Designing a nanobody against a DUF2750 protein

The chemical problem at this site is that greasy and polar groups lie side by side. The target, a DUF2750 domain-containing protein from Zetaproteobacteria, presents a mostly helical surface where aromatic rings and methionine sit among acids, amides and hydroxyls. A binder has to cover the former without stranding the latter.

Target sequence: MRYAPSETELTCLKGMDAAERLHYFITRSMECEEVWSLSNADGWAVREGDAGASIMVWPYRCLAEAFTMQGEHTDAVSLEHFVYHELNELSMNGIRLEILPDHRPGMVLSASELFQIFDRRMDDEQYFIEG

Starting nanobody: QVQLVESGGGLVQAGGSLRLSCAASGFTFEITVDHWYRQAPGKEREWVAAIRVNGRGPHYADSVKGRFTISRDNAKNTVYLQMNSLKPEDTAVYYCNVEVLVNEDDSEFYWGQGTQVTVSA

A model of the two together, with the target as the first chain:
């Protein structure tokens, strides 16, 4: 069973603005070593908006489940594959990331921007040190 | 002008080894990550491996982990893919792909022409 946040933790999230939720997402996805989003028959469920195409991402399955639409399901990828595979694919396709939306919109970043944040944090914390 | 040139592909028997190279030249912006991808006939492109320019954090698709090794020689601006214990399922055209940041929010992507790897039973 995947990590399920406590009610206290969920209450704290409701008090965070979009920038705080970005920071929370980075920290928790590194601790849990996975990223959740939504999938359909074609792959990640891409949302089209006035500002372009994006996917939504969360650190926990339960948060992603709240956003499922018909034909979608929650899906996870390891943090390693998210950062070094999925973000590269999303960047090449011009698909941005909406970070930890709740009843309010999340911060929207390009995949390159999000990659840079993860890559820097992983170097600083020696997360994927190889010799 | 920007170029990525793969080499090292060929025909090999199952259980054999090949070493692929991708030499990069002509870049005016810093390369951040080198990737290897592959595409078998009639299949979607599949990510294989990635390595940061500083050589840290090599990362692999599950299907190749433990058999393939990605590495980089910064003096030659070249990335390698050492492929051991090859299986017929590894048969594909292998491509190198680099992401180059042109500013904090934008990237350019470059692909090599590909090198064929064929693994016979």
């Amino acid at each position: 069973m995947r990590y399920a946040p406590s009610e206290t933790e969920l209450t704290c999230l409701k008090g965070m603005d979009a920038a705080e939720r970005l920071h929370y997402f980075i920290t928790r996805s590194m601790e849990c070593e996975e990223v959740w989003s939504l999938s359909n028959a074609d792959g990640w469920a891409v949302r089209e908006g006035d500002a372009g195409a994006s996917i939504m991402v969360w650190p926990y399955r339960c948060l992603a489940e709240a956003f499922t639409m018909q034909g979608e399901h929650t899906d996870a990828v390891s943090l390693e594959h998210f950062v070094y595979h999925e973000l590269n694919e999303l960047s090449m396709n011009g698909i941005r990331l909406e970070i930890l939306p709740d009843h309010r919109p999340g911060m929207v970043l390009s995949a390159s921007e999000l990659f840079q944040i993860f890559d820097r944090r992983m170097d600083d914390e020696q997360y994927f040190i190889e010799g | 002008q920007v170029q990525l040139v793969e080499s090292g592909g060929g025909l090999v028997q199952a259980g054999g080894s090949l070493r692929l190279s991708c030499a990069a030249s002509g870049f005016t912006f810093e390369i951040t990550v080198d990737h290897w991808y592959r595409q078998a006939p009639g299949k979607e492109r599949e990510w294989v491996a990635a390595i940061r320019v500083n050589g840290r954090g090599p990362h692999y698709a599950d299907s190749v982990k433990g058999r393939f090794t990605i590495s980089r020689d910064n003096a030659k601006n070249t990335v390698y893919l050492q492929m051991n214990s090859l299986k017929p399922e590894d048969t594909a055209v292998y491509y190198c792909n680099v992401e180059v940041l042109v500013n904090e929010d934008d990237s350019e992507f470059y692909w090599g022409q590909g090198t064929q790897v064929t693994v016979s039973a």

Every structure and outcome here comes from a model's prediction, and none from an experiment. Residues are numbered sequentially along each chain, without an antibody numbering scheme, and all edits are to the binder.

At the outset, the binder's framework residues Y37, R45 and W47 engage the target's H81 to E89 stretch. CDR2 reaches the target's E80, Y84, D119, D123 and F128, CDR1 meets Y84, N88 and F115, and CDR3 lies over S91, M92 and the stretch from S110 to Q116.

1. P58L replaces a CDR2 proline that only grazes the target's E80 and E130. Predicted affinity is compromised. The model cannot place the variant with confidence, and such marginal contacts do little to explain why. The starting design remains the running best.

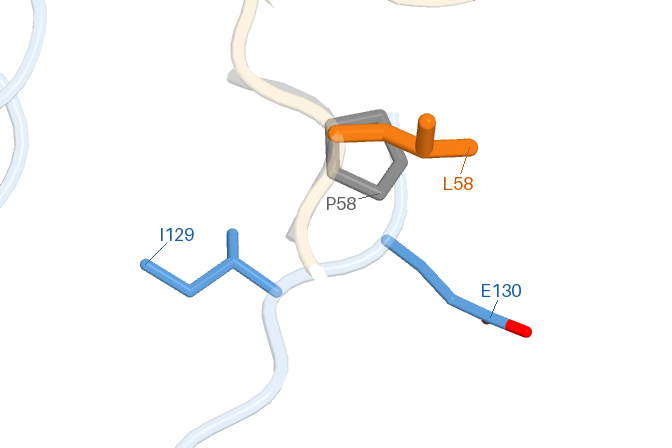
P58L near the target's I129 and E130, with the old side chain gray, the new one orange and target residues blue. Here and below, any dashes link polar atoms that lie close in one sampled model; a bond that most other predictions lack is treated as absent in the text.

2. F109L edits a CDR3 phenylalanine resting against the target's S91 and M92. The modelled interaction loses strength against the running best, and the edit is dropped. No reliable pose emerges, but a branched leucine may be a poor substitute for a flat ring against methionine.

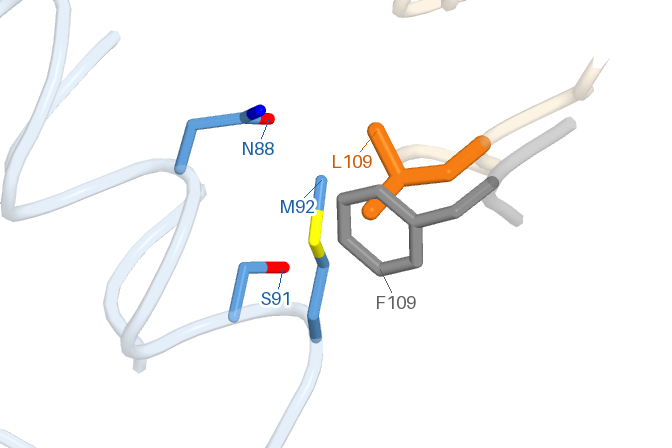
F109L beside the target's N88, S91 and M92.

3. N97Y puts a large ring at the base of CDR3, where asparagine just brushes the target's N88 and M92. It would seem from the prediction that this leaves affinity far lower. The binding geometry is uncertain, though crowding is a reasonable guess for so large a replacement. Asparagine stays.

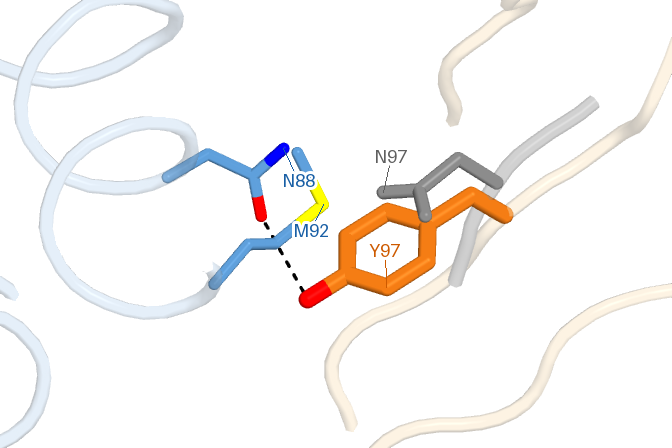
N97Y with the target's N88 and M92.

4. S107H changes a CDR3 serine that hydrogen-bonds to the target's S112. As a variant of the running best, it is predicted to be a weaker binder and is set aside. Without a dependable pose, I can only suggest that imidazole is too bulky to stand in for the small hydroxyl.

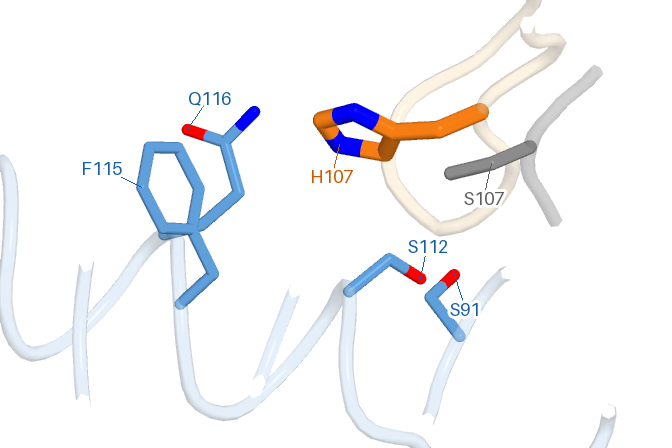
S107H among the target's S91, S112, F115 and Q116.

5. H59R/E104N alters two loops. In CDR2, H59 hydrogen-bonds to the target's E80 and lies against E80, Y84 and F128, while E104 in CDR3 hardly reaches the target's E113. Predicted affinity is severely compromised, so neither edit is kept. Arginine might suit the acid yet fit the aromatic neighbors badly, but the pose is unresolved and the two edits cannot be separated.

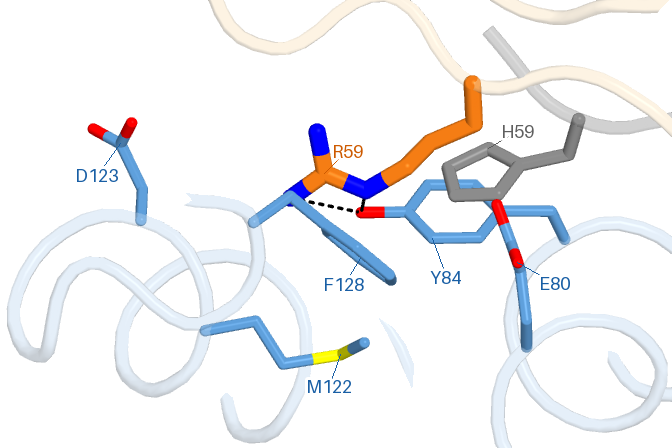
H59R with the target's E80, Y84, M122, D123 and F128.

6. H35Y/N97F enlarges two residues near the target's N88. H35 in CDR1 leans on N88 and hydrogen-bonds to it and to the target's Y84 backbone, while N97 skims N88 and M92. The computed interaction loses strength against the running best, and the pair is discarded. No trustworthy pose is found. Crowding would agree with N97Y, although either edit could be responsible.

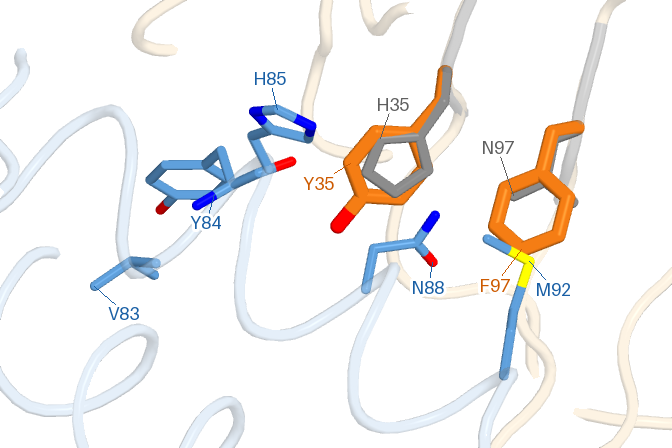
H35Y/N97F laid onto the earlier design's pose, with the target's V83, Y84, H85, N88 and M92.

7. F109H returns to the CDR3 ring that covers the target's S91 and M92. The prediction suggests that this leaves affinity higher. Histidine keeps that packing and adds a hydrogen bond to the target's N88, while the binder's H35 gives up its own bond to N88. Imidazole probably suits this half-polar patch by being both flat and able to hydrogen-bond, neither of which leucine offers. This becomes the running best.

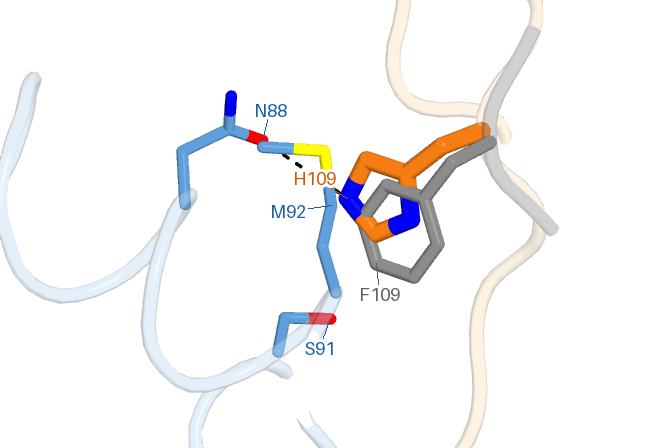
F109H beside the target's N88, S91 and M92.

8. N54T/N97T replaces two asparagines. N54 in CDR2 has only a glancing contact with the target's D123, whereas N97 now hydrogen-bonds to the target's N88. The variant is expected to bind more weakly than the running best. Neither threonine holds a steady contact. Threonine at 97 may be too short to reach N88, though N54T could also contribute, and both asparagines stay.

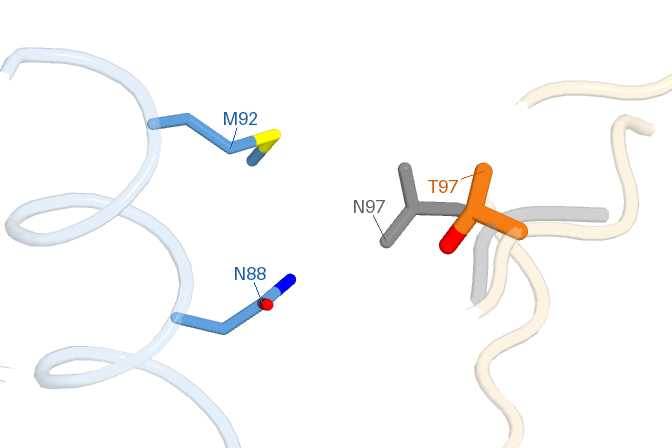
N97T with the target's N88 and M92.

9. T32M lengthens a CDR1 residue that scarcely meets the target's F115. Predicted affinity is improved. Methionine settles against the target's F115 and Q116, and its flexible, nonpolar chain likely covers surface that threonine cannot reach. Elsewhere, the binder's H35 regains its bond to N88 and R52 lies against the target's D119, while S107 loses its bond to the target's S112. T32M joins F109H in the running best.

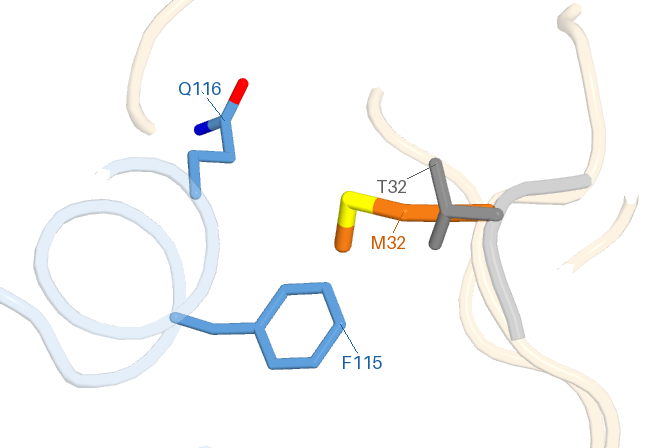
T32M with the target's F115 and Q116.

10. G57R adds a long, charged side chain in CDR2, where glycine makes faint contact with the target's F128. The modelled interaction roughly keeps the strength of the running best. Arginine stretches across the target's Y84, M122 and F128 and hydrogen-bonds to the M122 backbone. However, the binder's W47 leaves Y84, its K65 loses a salt bridge to E80, and its D105 loses a backbone bond to S110. Gains and losses may cancel, and the edit is not adopted.

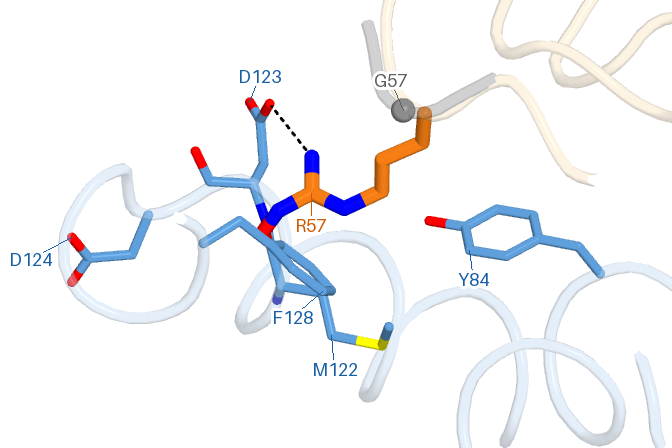
G57R among the target's Y84, M122, D123, D124 and F128.

11. G57R/D105A combines the edit at that glycine near the target's F128 with removal of a CDR3 acid. D105 bonds through its backbone to the target's S110 and S112 and sits against E113, a like charge. It would seem that predicted affinity stays about where it was. Alanine preserves the backbone bonds and the packing. R57 contacts the target's Y84, M122 and Y127 and forms a salt bridge with E80, but the binder's H59 loses its bond to E80 and its packing with Y84. This looks like another exchange of contacts, and neither edit is kept.

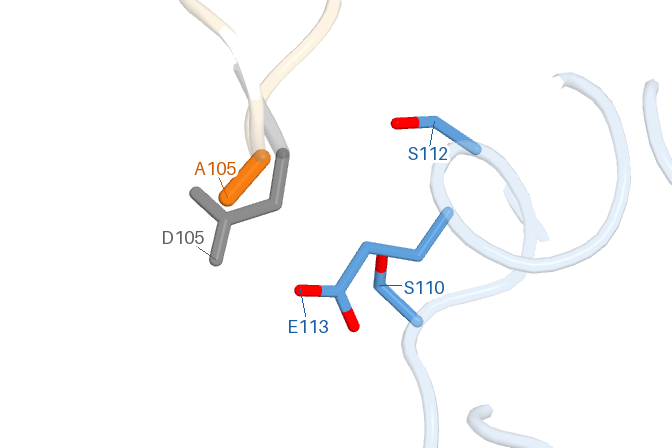
D105A with the target's S110, S112 and E113.

12. D105A alone removes the same acid from beside the target's S110, S112 and E113. The variant is predicted to be about as effective a binder as the running best, which stands. Alanine retains the E113 contact and the backbone bond to S110, though not the one to S112, and the binder's K65 loses its salt bridge to the target's E80. The apparent repulsion may cost little, perhaps because water screens it.

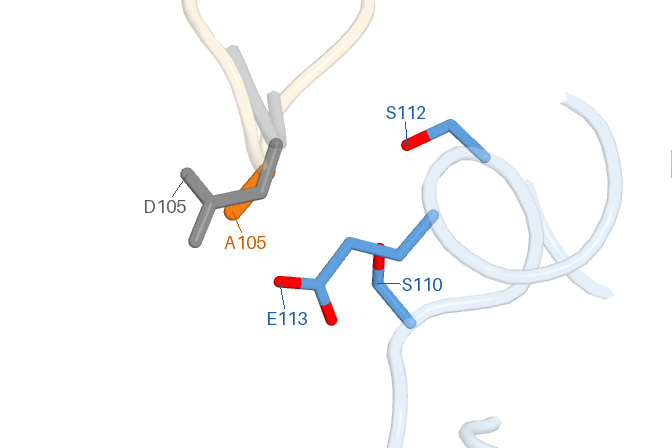
D105A on its own, with the target's S110, S112 and E113.

13. P58E/H59F changes adjacent CDR2 residues. P58 merely brushes the target's E80, while H59 hydrogen-bonds to E80 and nestles against E80, Y84 and F128. Predicted affinity is improved. E58 finds no lasting partner, and F59 keeps the packing without the hydrogen bond. The binder's V33 and R52 gain contacts with the target's Y84 and Y37 reaches M92, while W47 leaves Y84 and R56 loses its salt bridge to D123. A nonpolar ring plausibly suits the aromatic neighbors, but this design alone cannot apportion credit. Both edits enter the running best.

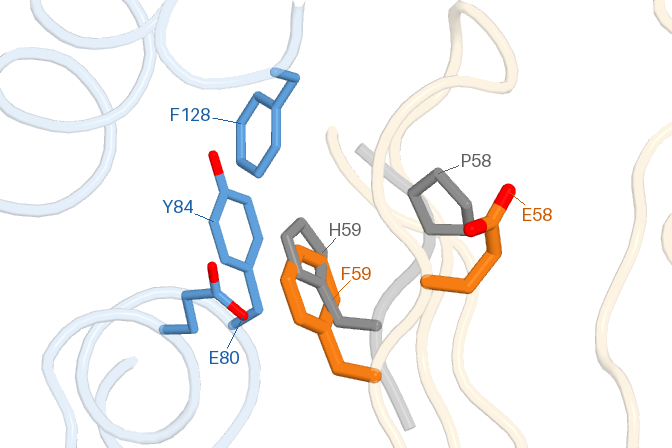
P58E/H59F with the target's E80, Y84 and F128.

14. F59H restores histidine where phenylalanine lies against the target's E80, Y84 and F128, leaving E58 in place. The computed interaction loses strength against the running best. The hydrogen bond to E80 returns, but the binder's Y37 loses contact with M92 and its R52 with F128. This isolates a benefit from F59, at least alongside E58. Nonpolar packing here is probably worth more than the bond to the acid, and phenylalanine stays.

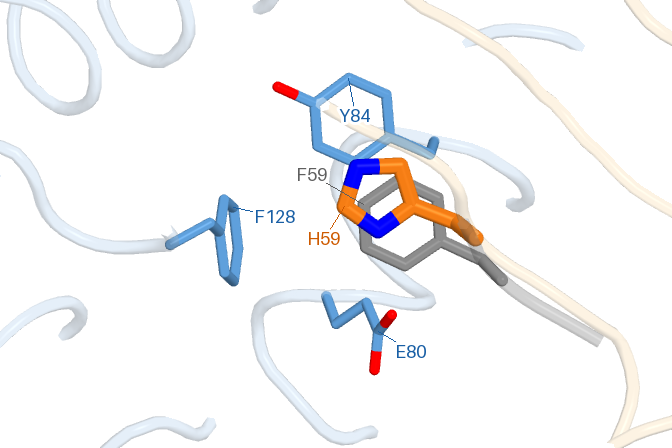
F59H with the target's E80, Y84 and F128.

15. F59H/D105A edits both the ring against the target's E80, Y84 and F128 and the acid next to its E113. The model suggests that this leaves affinity lower. H59 again bonds to E80, and A105 touches E113 and makes a backbone bond to S110, but the binder's V33 and R52 lose their contacts with Y84, as does Y37 with M92. Given the separate edits, F59H is the likely cause, and the running best is unchanged.

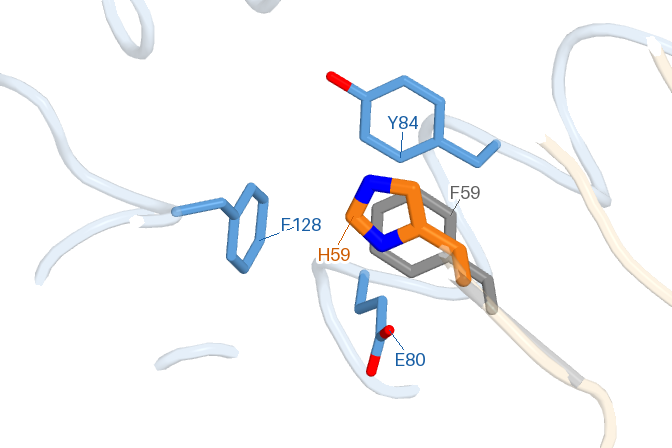
F59H, from the F59H/D105A design, with the target's E80, Y84 and F128.

The best design overall is design 13, carrying T32M/P58E/H59F/F109H. It is predicted to bind far better than the start, with a confidently modelled interface.

Final nanobody: QVQLVESGGGLVQAGGSLRLSCAASGFTFEIMVDHWYRQAPGKEREWVAAIRVNGRGEFYADSVKGRFTISRDNAKNTVYLQMNSLKPEDTAVYYCNVEVLVNEDDSEHYWGQGTQVTVSA

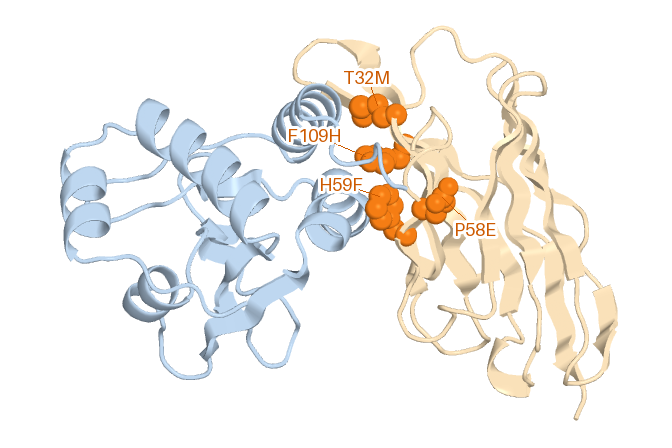
The final complex, with the target pale blue, the binder pale orange and side chains that differ from the start as orange spheres.

The predictions favor nonpolar side chains over this target's aromatic rings: phenylalanine at binder position 59 against Y84 and F128, and methionine at 32 against F115. At 109 they favor histidine, a polar ring that covers the target's M92 and, in the final model, hydrogen-bonds to S91. Around these, the binder's H35, Y37 and N97 bond to the target's N88, and its E99 and S107 bond to S91. The binder's R52 pairs with the target's D119 and D123, while its framework W47 and W111 cover H81, H85 and M92.

The predictions argue against tyrosine at 97, histidine at 107 and leucine at 58 or 109, and less clearly against the substitutions at 35, 54, 59, 97 and 104 that lose only as pairs. Arginine at 57 and removal of the acid at 105 bring no predicted gain. Matching each side chain to the polarity and space of its patch appears to matter more here than adding contacts.